# Designing an antibody against riboflavin kinase

A glycine, with no side chain to cover its backbone, lies between two glutamates on a strand of riboflavin kinase from Methanocaldococcus jannaschii. Our binder, an antibody Fv with chains VH and VL, is modelled against this strand and its surroundings.

Target sequence: MIIEGEVVSGLGEGRYFLSLPPYKEIFKKILGFEPYEGTLNLKLDREFDINKFKYIETEDFEFNGKRFFGVKVLPIKILIGNKKIDGAIVVPKKTYHSSEIIEIIAPMKLREQFNLKDGDVIKILIKGDKDE

Starting design: VH: QVQLVQSGAEVKKPGASVKVSCKASGYTFTWYSIHWVRQAPGQGLEWMGRIEAYDGDTKYAPRLQDRVTMTRDTSTSTVYMELSSLRSEDTAVYYCARGGRFTGLDYWGQGTTVTVSS VL: DVVMTQSPLSLPVTLGQPASISCKSSQSLLHSEGTNFLHWFQQRPGQSPRRLIYKASKRSSGVPDRFSGSGSGTDFTLKISRVEAEDVGVYYCMQTRKSPLTFGQGTRLEIK

Backbone model:
Amino acid sequence: MIIEGEVVSGLGEGRYFLSLPPYKEIFKKILGFEPYEGTLNLKLDREFDINKFKYIETEDFEFNGKRFFGVKVLPIKILIGNKKIDGAIVVPKKTYHSSEIIEIIAPMKLREQFNLKDGDVIKILIKGDKDE
Amino acid sequence: QVQLVQSGAEVKKPGASVKVSCKASGYTFTWYSIHWVRQAPGQGLEWMGRIEAYDGDTKYAPRLQDRVTMTRDTSTSTVYMELSSLRSEDTAVYYCARGGRFTGLDYWGQGTTVTVSS
Amino acid sequence: DVVMTQSPLSLPVTLGQPASISCKSSQSLLHSEGTNFLHWFQQRPGQSPRRLIYKASKRSSGVPDRFSGSGSGTDFTLKISRVEAEDVGVYYCMQTRKSPLTFGQGTRLEIK
């Protein structure tokens, strides 16, 4: 399915957890790329519930004496202009409700690479359930 | 440069069907939906429905859902709109347009005049 | 269906003067905080419609800055700060909040 998303500003907290080596290792294994240390926030054109898709759940881990919870990861394609970019939706492990706002990760800084500004509309491709 | 080029004018009798084509170029066809909008002479715009080019999913206006069929051919980047059981009140210019919920209908075809007369 | 009501339906304007077109929806077009699924189109005589404004206030590329959109929820306005001869045509609002998509009746702008 293809969903439209409007670029919005977030709180910026995604940068910290993406800098942690255990997350980098997990995401490279699961997604085949090392994420840029930051997320892009999208306000979708509809409610989104990651629990309706085949997501990958990461394990909790301890790093430098602090405990970090796992996340739900859904691989996607990010569609900007004529480019198709590998990425993922990431959400907290205990997400039980839908949301119109999601955070995505990609191998590069999407805002800089594509000169994205708040209010710009991009698309994401989520392969259907099942055997897509 | 995004372009939507429609098939030529049609003259039909009541009870017939018409099939209008809309060929897209200048963008990745499967990433956008195509909408159909018609305009009767001297009247406003009426949304007929849309088709998602990626998977062929359709949504039709309830007033027309029993008579309208939209299809697409990804190999030719073309959308088709077929309206059956034509009536004189179906006389209109038929437009295809590329669109989305955030963007509205950002690019429009040139229009196809369909005349239904006995 | 969401009913879109434009006023006025006919708008004679003197060249160089401002013009204002109202569009009201029977239901809120607000998509969460701050984004409205409301768009404006211009149809010049004998031409296809073209998008002027999307998401209530965003100007399309190539549209002069004398065109502006405002409003939220159910009440929206299209303004032309100084009408030029090329602005003659019919203006439509349209909502993408709910299916079926619906247009206003149109506002015919003419130079008097």

All structures and outcomes here come from computational predictions of the interface, and none is measured. Numbering runs sequentially along each chain. Binder residues carry VH or VL, and unprefixed residues belong to the target.

1. VH Y32 rests against K123, while VH F102, in CDR-H3, covers E4, G5, E6, L44, D45 and V121. Would VH Y32→Q with VH F102→S change binding? Yes, it is predicted to be far weaker, and the starting design stays. No reliable pose emerges. Serine probably cannot fill the space of the phenyl ring, though either replacement could contribute.

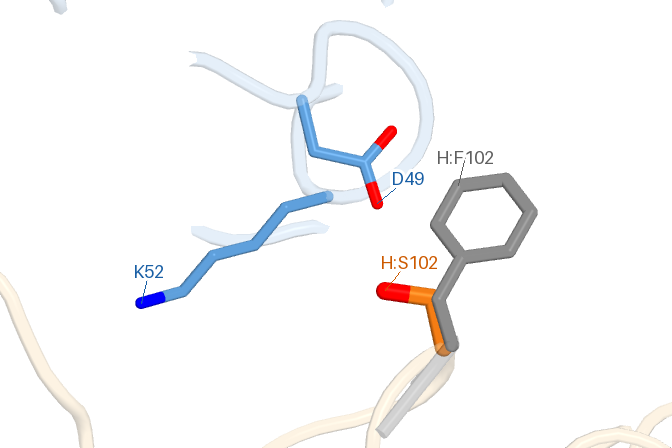
VH F102→S with target D49 and K52, showing the old side chain in gray, the new in orange and target residues in blue. The close-ups each come from a single predicted structure, whose polar contacts are dashed; the text goes by what most predictions agree on, which may be fewer bonds.

2. VH S33 has no steady contact, and VH R101 hydrogen-bonds to E4 and the D45 backbone. If we introduce VH S33→K and VH R101→S, does binding go down? No, predicted binding rises slightly, and both carry forward. The serine keeps the backbone bond to E4 and bonds to D45, while the lysine sits near the likewise positive R46. These contacts do not clearly explain the gain.

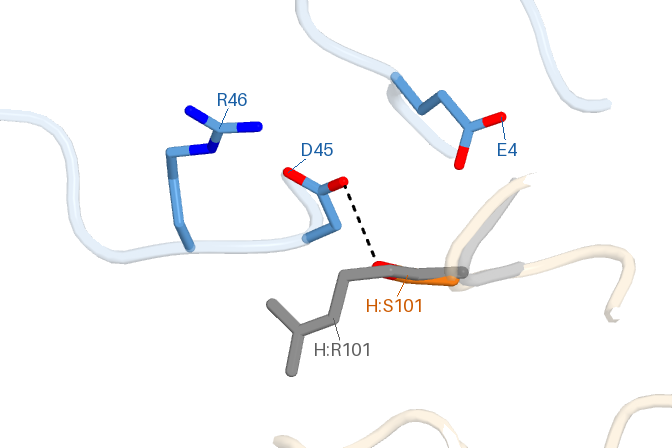
VH R101→S with target E4, D45 and R46.

3. VL K55, in CDR-L2, forms a salt bridge with E6 and bonds to the G119 backbone. Suppose VL K55→Y is introduced: what happens? Modelled binding falls sharply, with no dependable pose, so lysine stays. Tyrosine is bulky and uncharged, and probably cannot replace an amine that serves both partners.

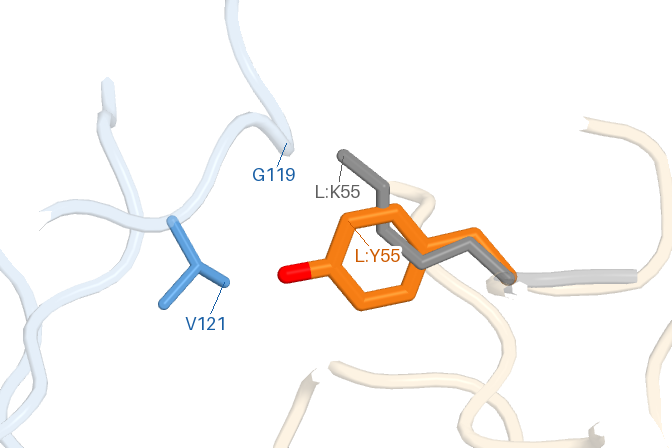
VL K55→Y with target G119 and V121.

4. VH G100, in CDR-H3, only grazes E4. Would VH G100→H bind any differently from the best design so far? No, the prediction is essentially the same, and glycine stays. Histidine bonds to E4 and touches V121, but the pose shifts and VH Y32 leaves K123. Gains and losses may cancel.

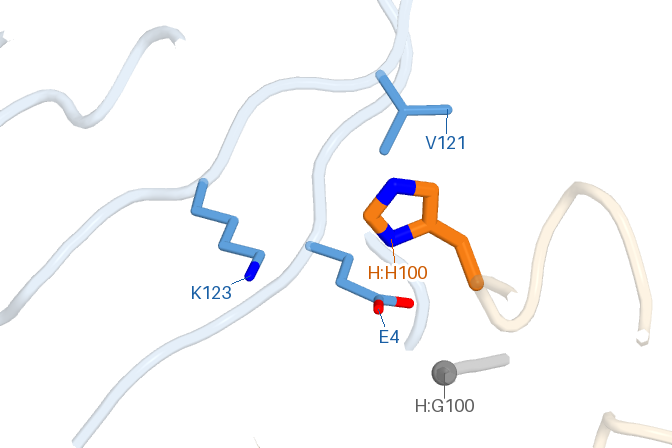
VH G100→H with target E4, V121 and K123.

5. VL S32, in CDR-L1, hydrogen-bonds to E100. If we make VL S32→D, does binding drop? No, it holds about steady in the model, and serine stays. The aspartate puts a negative charge beside E100, but new salt bridges from VH K33 to D45 and VH E52 to R46 may compensate.

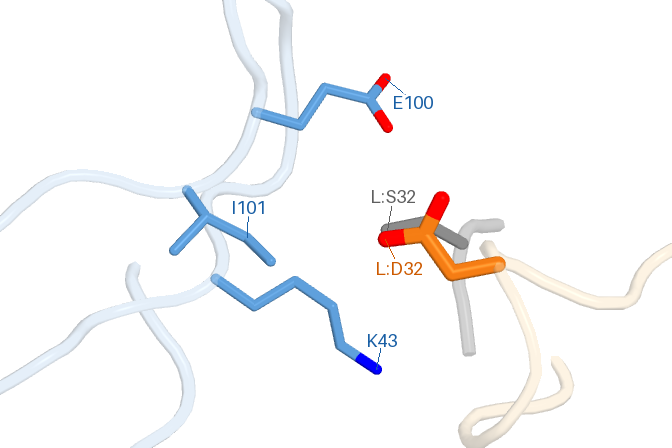
VL S32→D with target K43, E100 and I101.

6. VL G34, in the same loop, makes no lasting contact. What would VL G34→D do? Predicted binding improves slightly, making this variant the best design so far. The aspartate forms a salt bridge with K43, the likely source of the gain, although nearby E6 may repel it and limit the benefit.

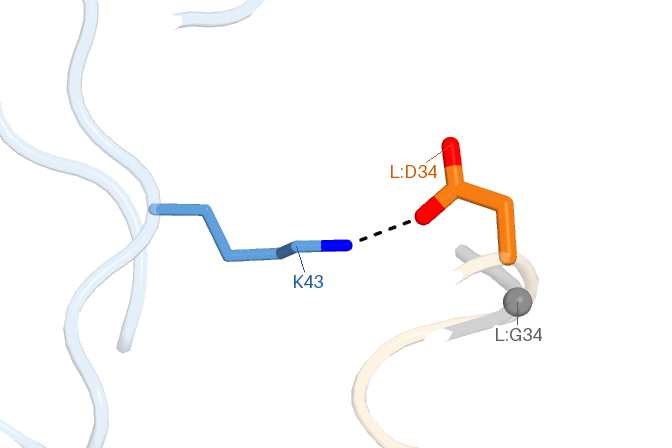
VL G34→D with target K43.

7. VH G100 brushes E4, and VH S101 bonds to it through its backbone. Would VH G100→V with VH S101→K alter binding? Yes, it is predicted to weaken, and neither is kept. Valine leans on E4 and the backbone bond survives, but VL H31 loses D45 and E100. The added bulk may unsettle the neighbouring VL loop.

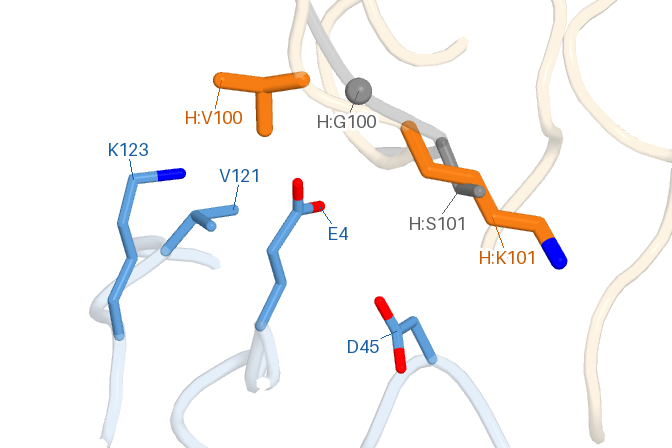
VH S101→K and VH G100→V with target E4, D45, V121 and K123.

8. VH F102 lies across the G5 patch, and VL S32 touches K43 and E100. Does binding fall with VH F102→Y and VL S32→D? Yes, steeply in the prediction, with no trustworthy pose, and both are dropped. The aspartate alone is tolerated in variant 5, so the cause may be the tyrosine hydroxyl, the acidic run now spanning VL 32 to 34, or both.

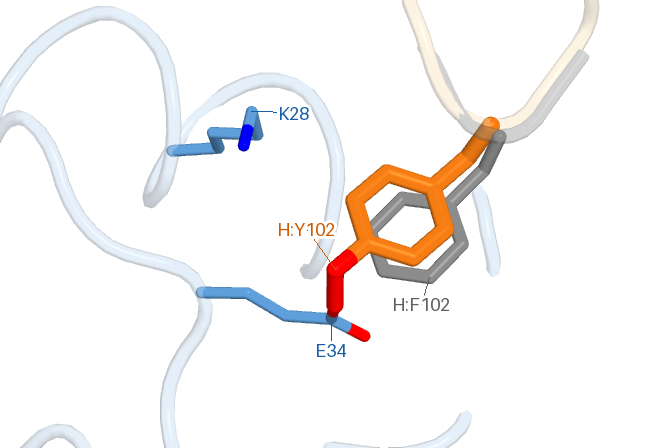
VH F102→Y with target K28 and E34.

9. Suppose VH G100→K and VH F102→R replace the glycine beside E4 and the ring over G5 and V121. What happens? Binding is expected to be much weaker, and neither is kept. The model cannot place the binder reliably. Positive charges look suited to this acidic area, but probably cannot make up for the ring's packing.

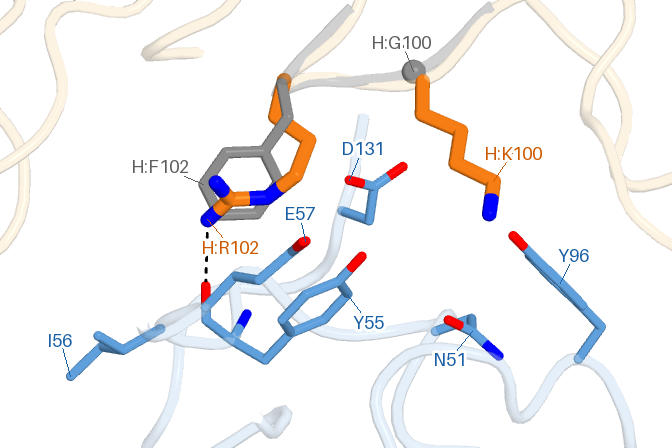
VH F102→R and VH G100→K with target N51, Y55, I56, E57, Y96 and D131.

10. VH S101 bonds to E4, and VL D34 pairs with K43. Would VH S101→R with VL D34→E make a difference? No, essentially none is predicted, and the best design so far stands. Arginine adds packing and a backbone bond at D45, while the glutamate scarcely meets K43, so the effects may offset each other.

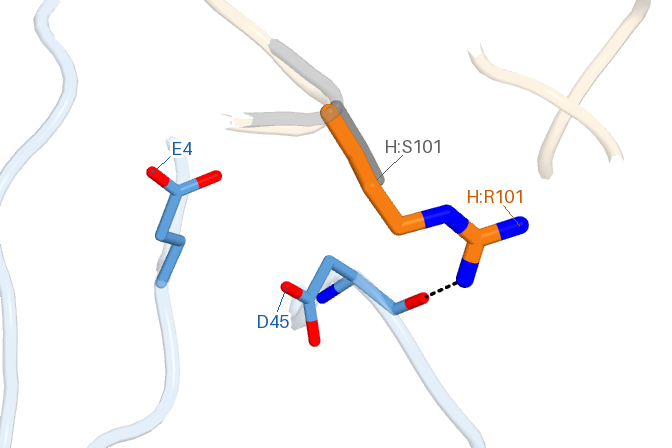
VH S101→R with target E4 and D45.

11. VH W31, in CDR-H1, lies against I2, L79 and N82, and VH S101 bonds to E4. If we introduce VH W31→D and VH S101→R, does binding go down? Yes, computed binding drops greatly, and neither is kept. Aspartate touches L79, pairs with K84 and bonds to K123, and arginine again reaches D45. Since variant 10 tolerates that arginine, losing tryptophan's broad nonpolar face is the likelier cause.

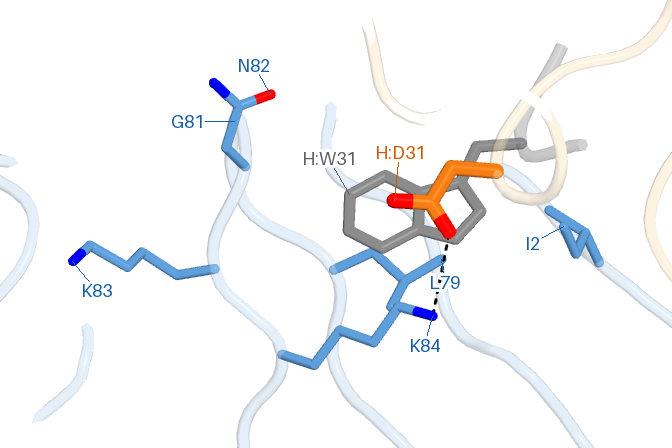
VH W31→D with target I2, L79, N82 and K84.

12. VH F102 spans E4 to E6, L44, D45 and V121. What would VH F102→K do by itself? Predicted binding weakens severely, no convincing pose remains, and phenylalanine stays. This variant isolates the position, and suggests that a flexible, charged chain is a poor substitute for a flat ring over G5.

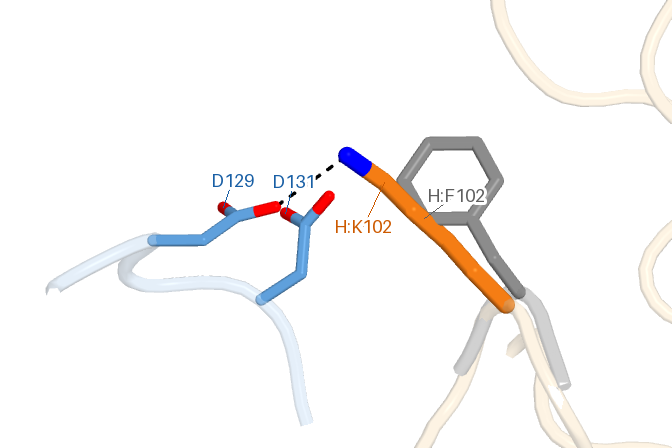
VH F102→K with target D129 and D131.

13. VH S101 bonds to E4, and VL T35 bonds to both E6 and K43. Would VH S101→H with VL T35→N change binding? Yes, the model has it weaker, so both are set aside. Histidine touches D45 but loses the E4 bond, asparagine holds only E6, and the VL D34 salt bridge disappears. The thinner network around K43 may be part of the cost.

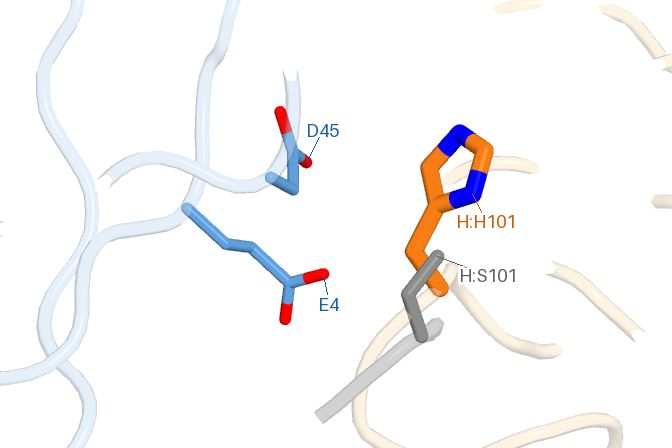
VH S101→H with target E4 and D45.

14. In CDR-H1, VH T28 hardly reaches N82, and VH Y32 rests on K123. Does binding drop with VH T28→I and VH Y32→E? No, it is predicted to rise, and both join the best design so far. Isoleucine settles against N82, glutamate forms a salt bridge with K123, and VH W31 gains K83. Closer packing and charge pairing could each contribute.

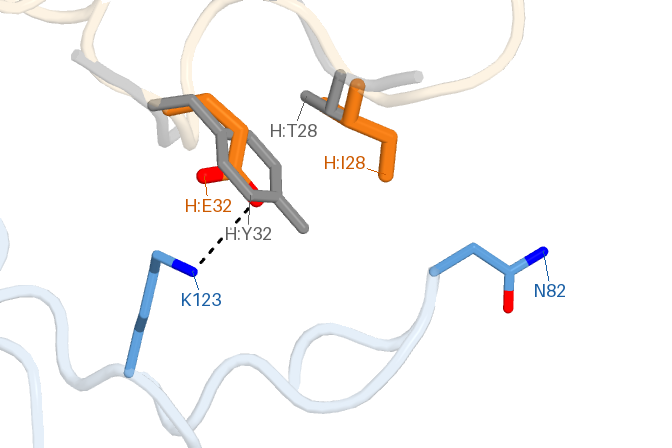
VH Y32→E and VH T28→I with target N82 and K123.

15. VH Y54, in CDR-H2, covers I2 and L125, and VL F37 lies against D45. Suppose we make VH Y54→F and VL F37→K: what follows? Binding is expected to weaken, and neither is kept. The new phenylalanine keeps both contacts, whereas the lysine hardly meets D45 despite its opposite charge. That points tentatively to the loss of the VL ring.

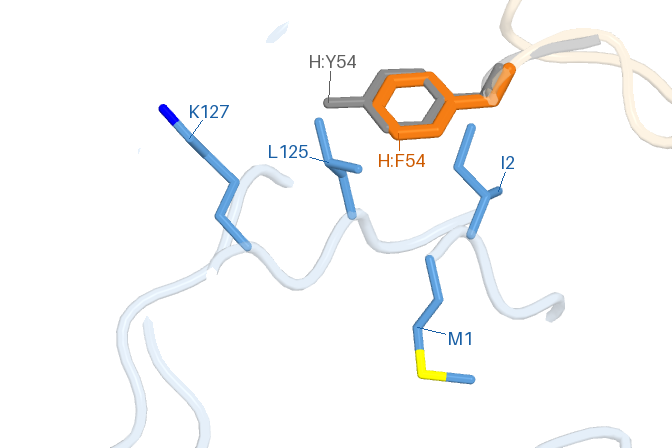
VH Y54→F with target M1, I2, L125 and K127.

16. VH Y54 sits on I2 and L125, while VH T103 has no steady partner. Would VH Y54→D with VH T103→Y bind differently? Yes, more weakly by prediction, so both are dropped. The new tyrosine reaches E4, V121 and K123. Aspartate keeps I2 and bonds to the M1 backbone but gives up L125, and VH F102 leaves G5. The lost packing may outweigh the additions.

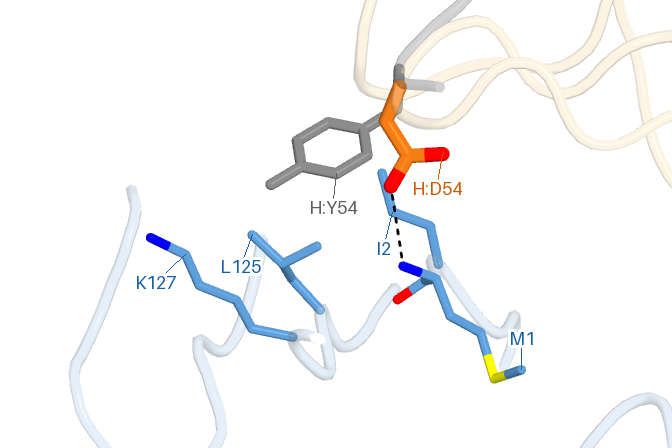
VH Y54→D with target M1, I2, L125 and K127.

17. VH W31 now spreads over L79 and N82 to K84, and VL S32 meets K43 and E100. If we introduce VH W31→E and VL S32→E, does binding fall? Yes, the predicted loss is large, and neither is kept. With no reliable pose to inspect, the cause is uncertain, though the missing tryptophan echoes variant 11.

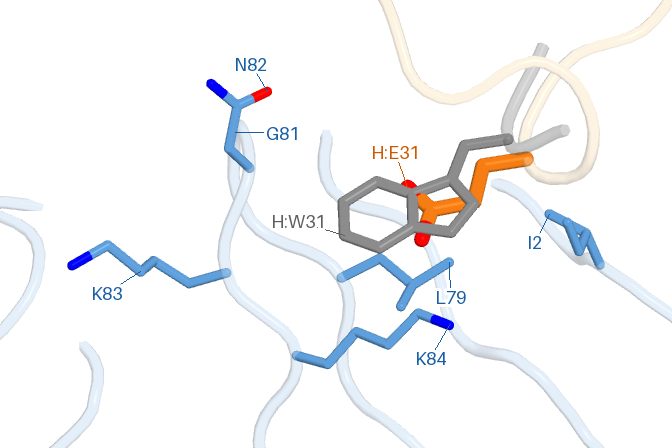
VH W31→E with target L79, N82, K83 and K84.

18. Suppose VH Y54→D replaces the ring on I2 and L125, and VH G100→S the glycine skimming E4. What happens? Modelled binding weakens, and the best design so far stands. Serine bonds to E4, and aspartate again trades L125 for the M1 backbone. Two weaker variants sharing this replacement suggest that the nonpolar patch prefers a ring, though neither isolates it.

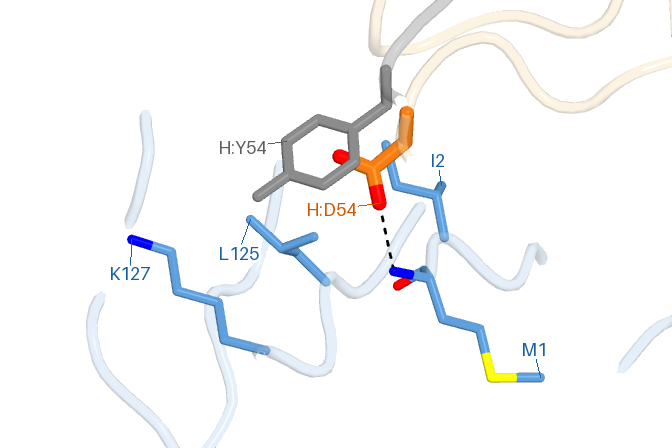
VH Y54→D with target M1, I2, L125 and K127.

19. VH F102 covers the G5 patch, and VL D34 pairs with K43. Would VH F102→Y with VL D34→Q change binding? Yes, it is predicted to be weaker, and neither is kept. Tyrosine bonds to the E6 and K43 backbones but loses L44 and the E4 bond, while glutamine finds no steady partner. Both the altered ring fit and the missing salt bridge may matter.

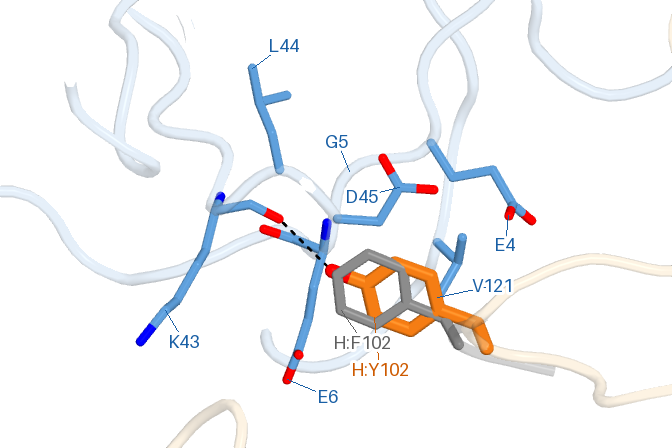
VH F102→Y with target E4, G5, E6, K43, L44, D45 and V121.

The best design overall is variant 14, which carries VH T28→I, VH Y32→E, VH S33→K, VH R101→S and VL G34→D. It is predicted to bind far better than the start, with moderate confidence in the modelled interface.

Final design: VH: QVQLVQSGAEVKKPGASVKVSCKASGYIFTWEKIHWVRQAPGQGLEWMGRIEAYDGDTKYAPRLQDRVTMTRDTSTSTVYMELSSLRSEDTAVYYCARGGSFTGLDYWGQGTTVTVSS VL: DVVMTQSPLSLPVTLGQPASISCKSSQSLLHSEDTNFLHWFQQRPGQSPRRLIYKASKRSSGVPDRFSGSGSGTDFTLKISRVEAEDVGVYYCMQTRKSPLTFGQGTRLEIK

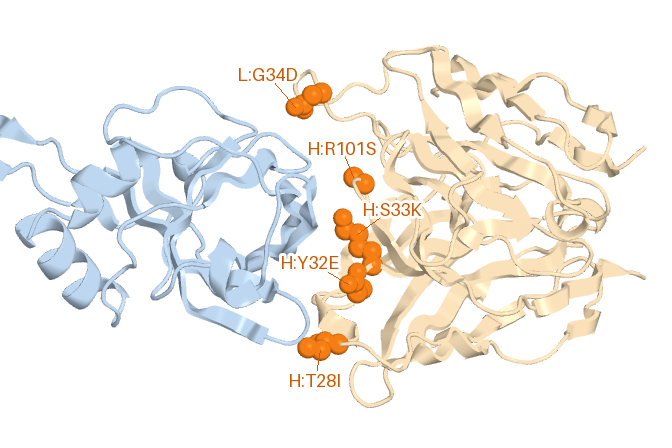
The final complex, with the target in pale blue, the binder in pale orange and side chains that differ from the start as orange spheres.

The predictions favor aromatic packing at this site. The clearest case is phenylalanine at VH 102, over G5, L44 and V121. Paired replacements also support tryptophan at VH 31 against L79 and N82 to K84, a ring at VH 54 against I2 and L125, and, more tentatively, phenylalanine at VL 37.

Around these rings, they favor well-placed polar partners: lysine at VL 55 for E6, threonine at VL 35 between E6 and K43, and, for a slight gain, aspartate at VL 34 for K43. Glutamate at VH 32, facing K123, and isoleucine at VH 28, against N82, are favored as a pair. VH 101 accommodates serine or arginine, both keeping the backbone bond to E4, while no variant that enlarges VH G100 comes out ahead.

They weigh against giving up VL K55 or exchanging the rings for small or charged side chains, even where an opposite charge lies close by. In these models, new hydrogen bonds and salt bridges do not appear to repay the loss of aromatic packing.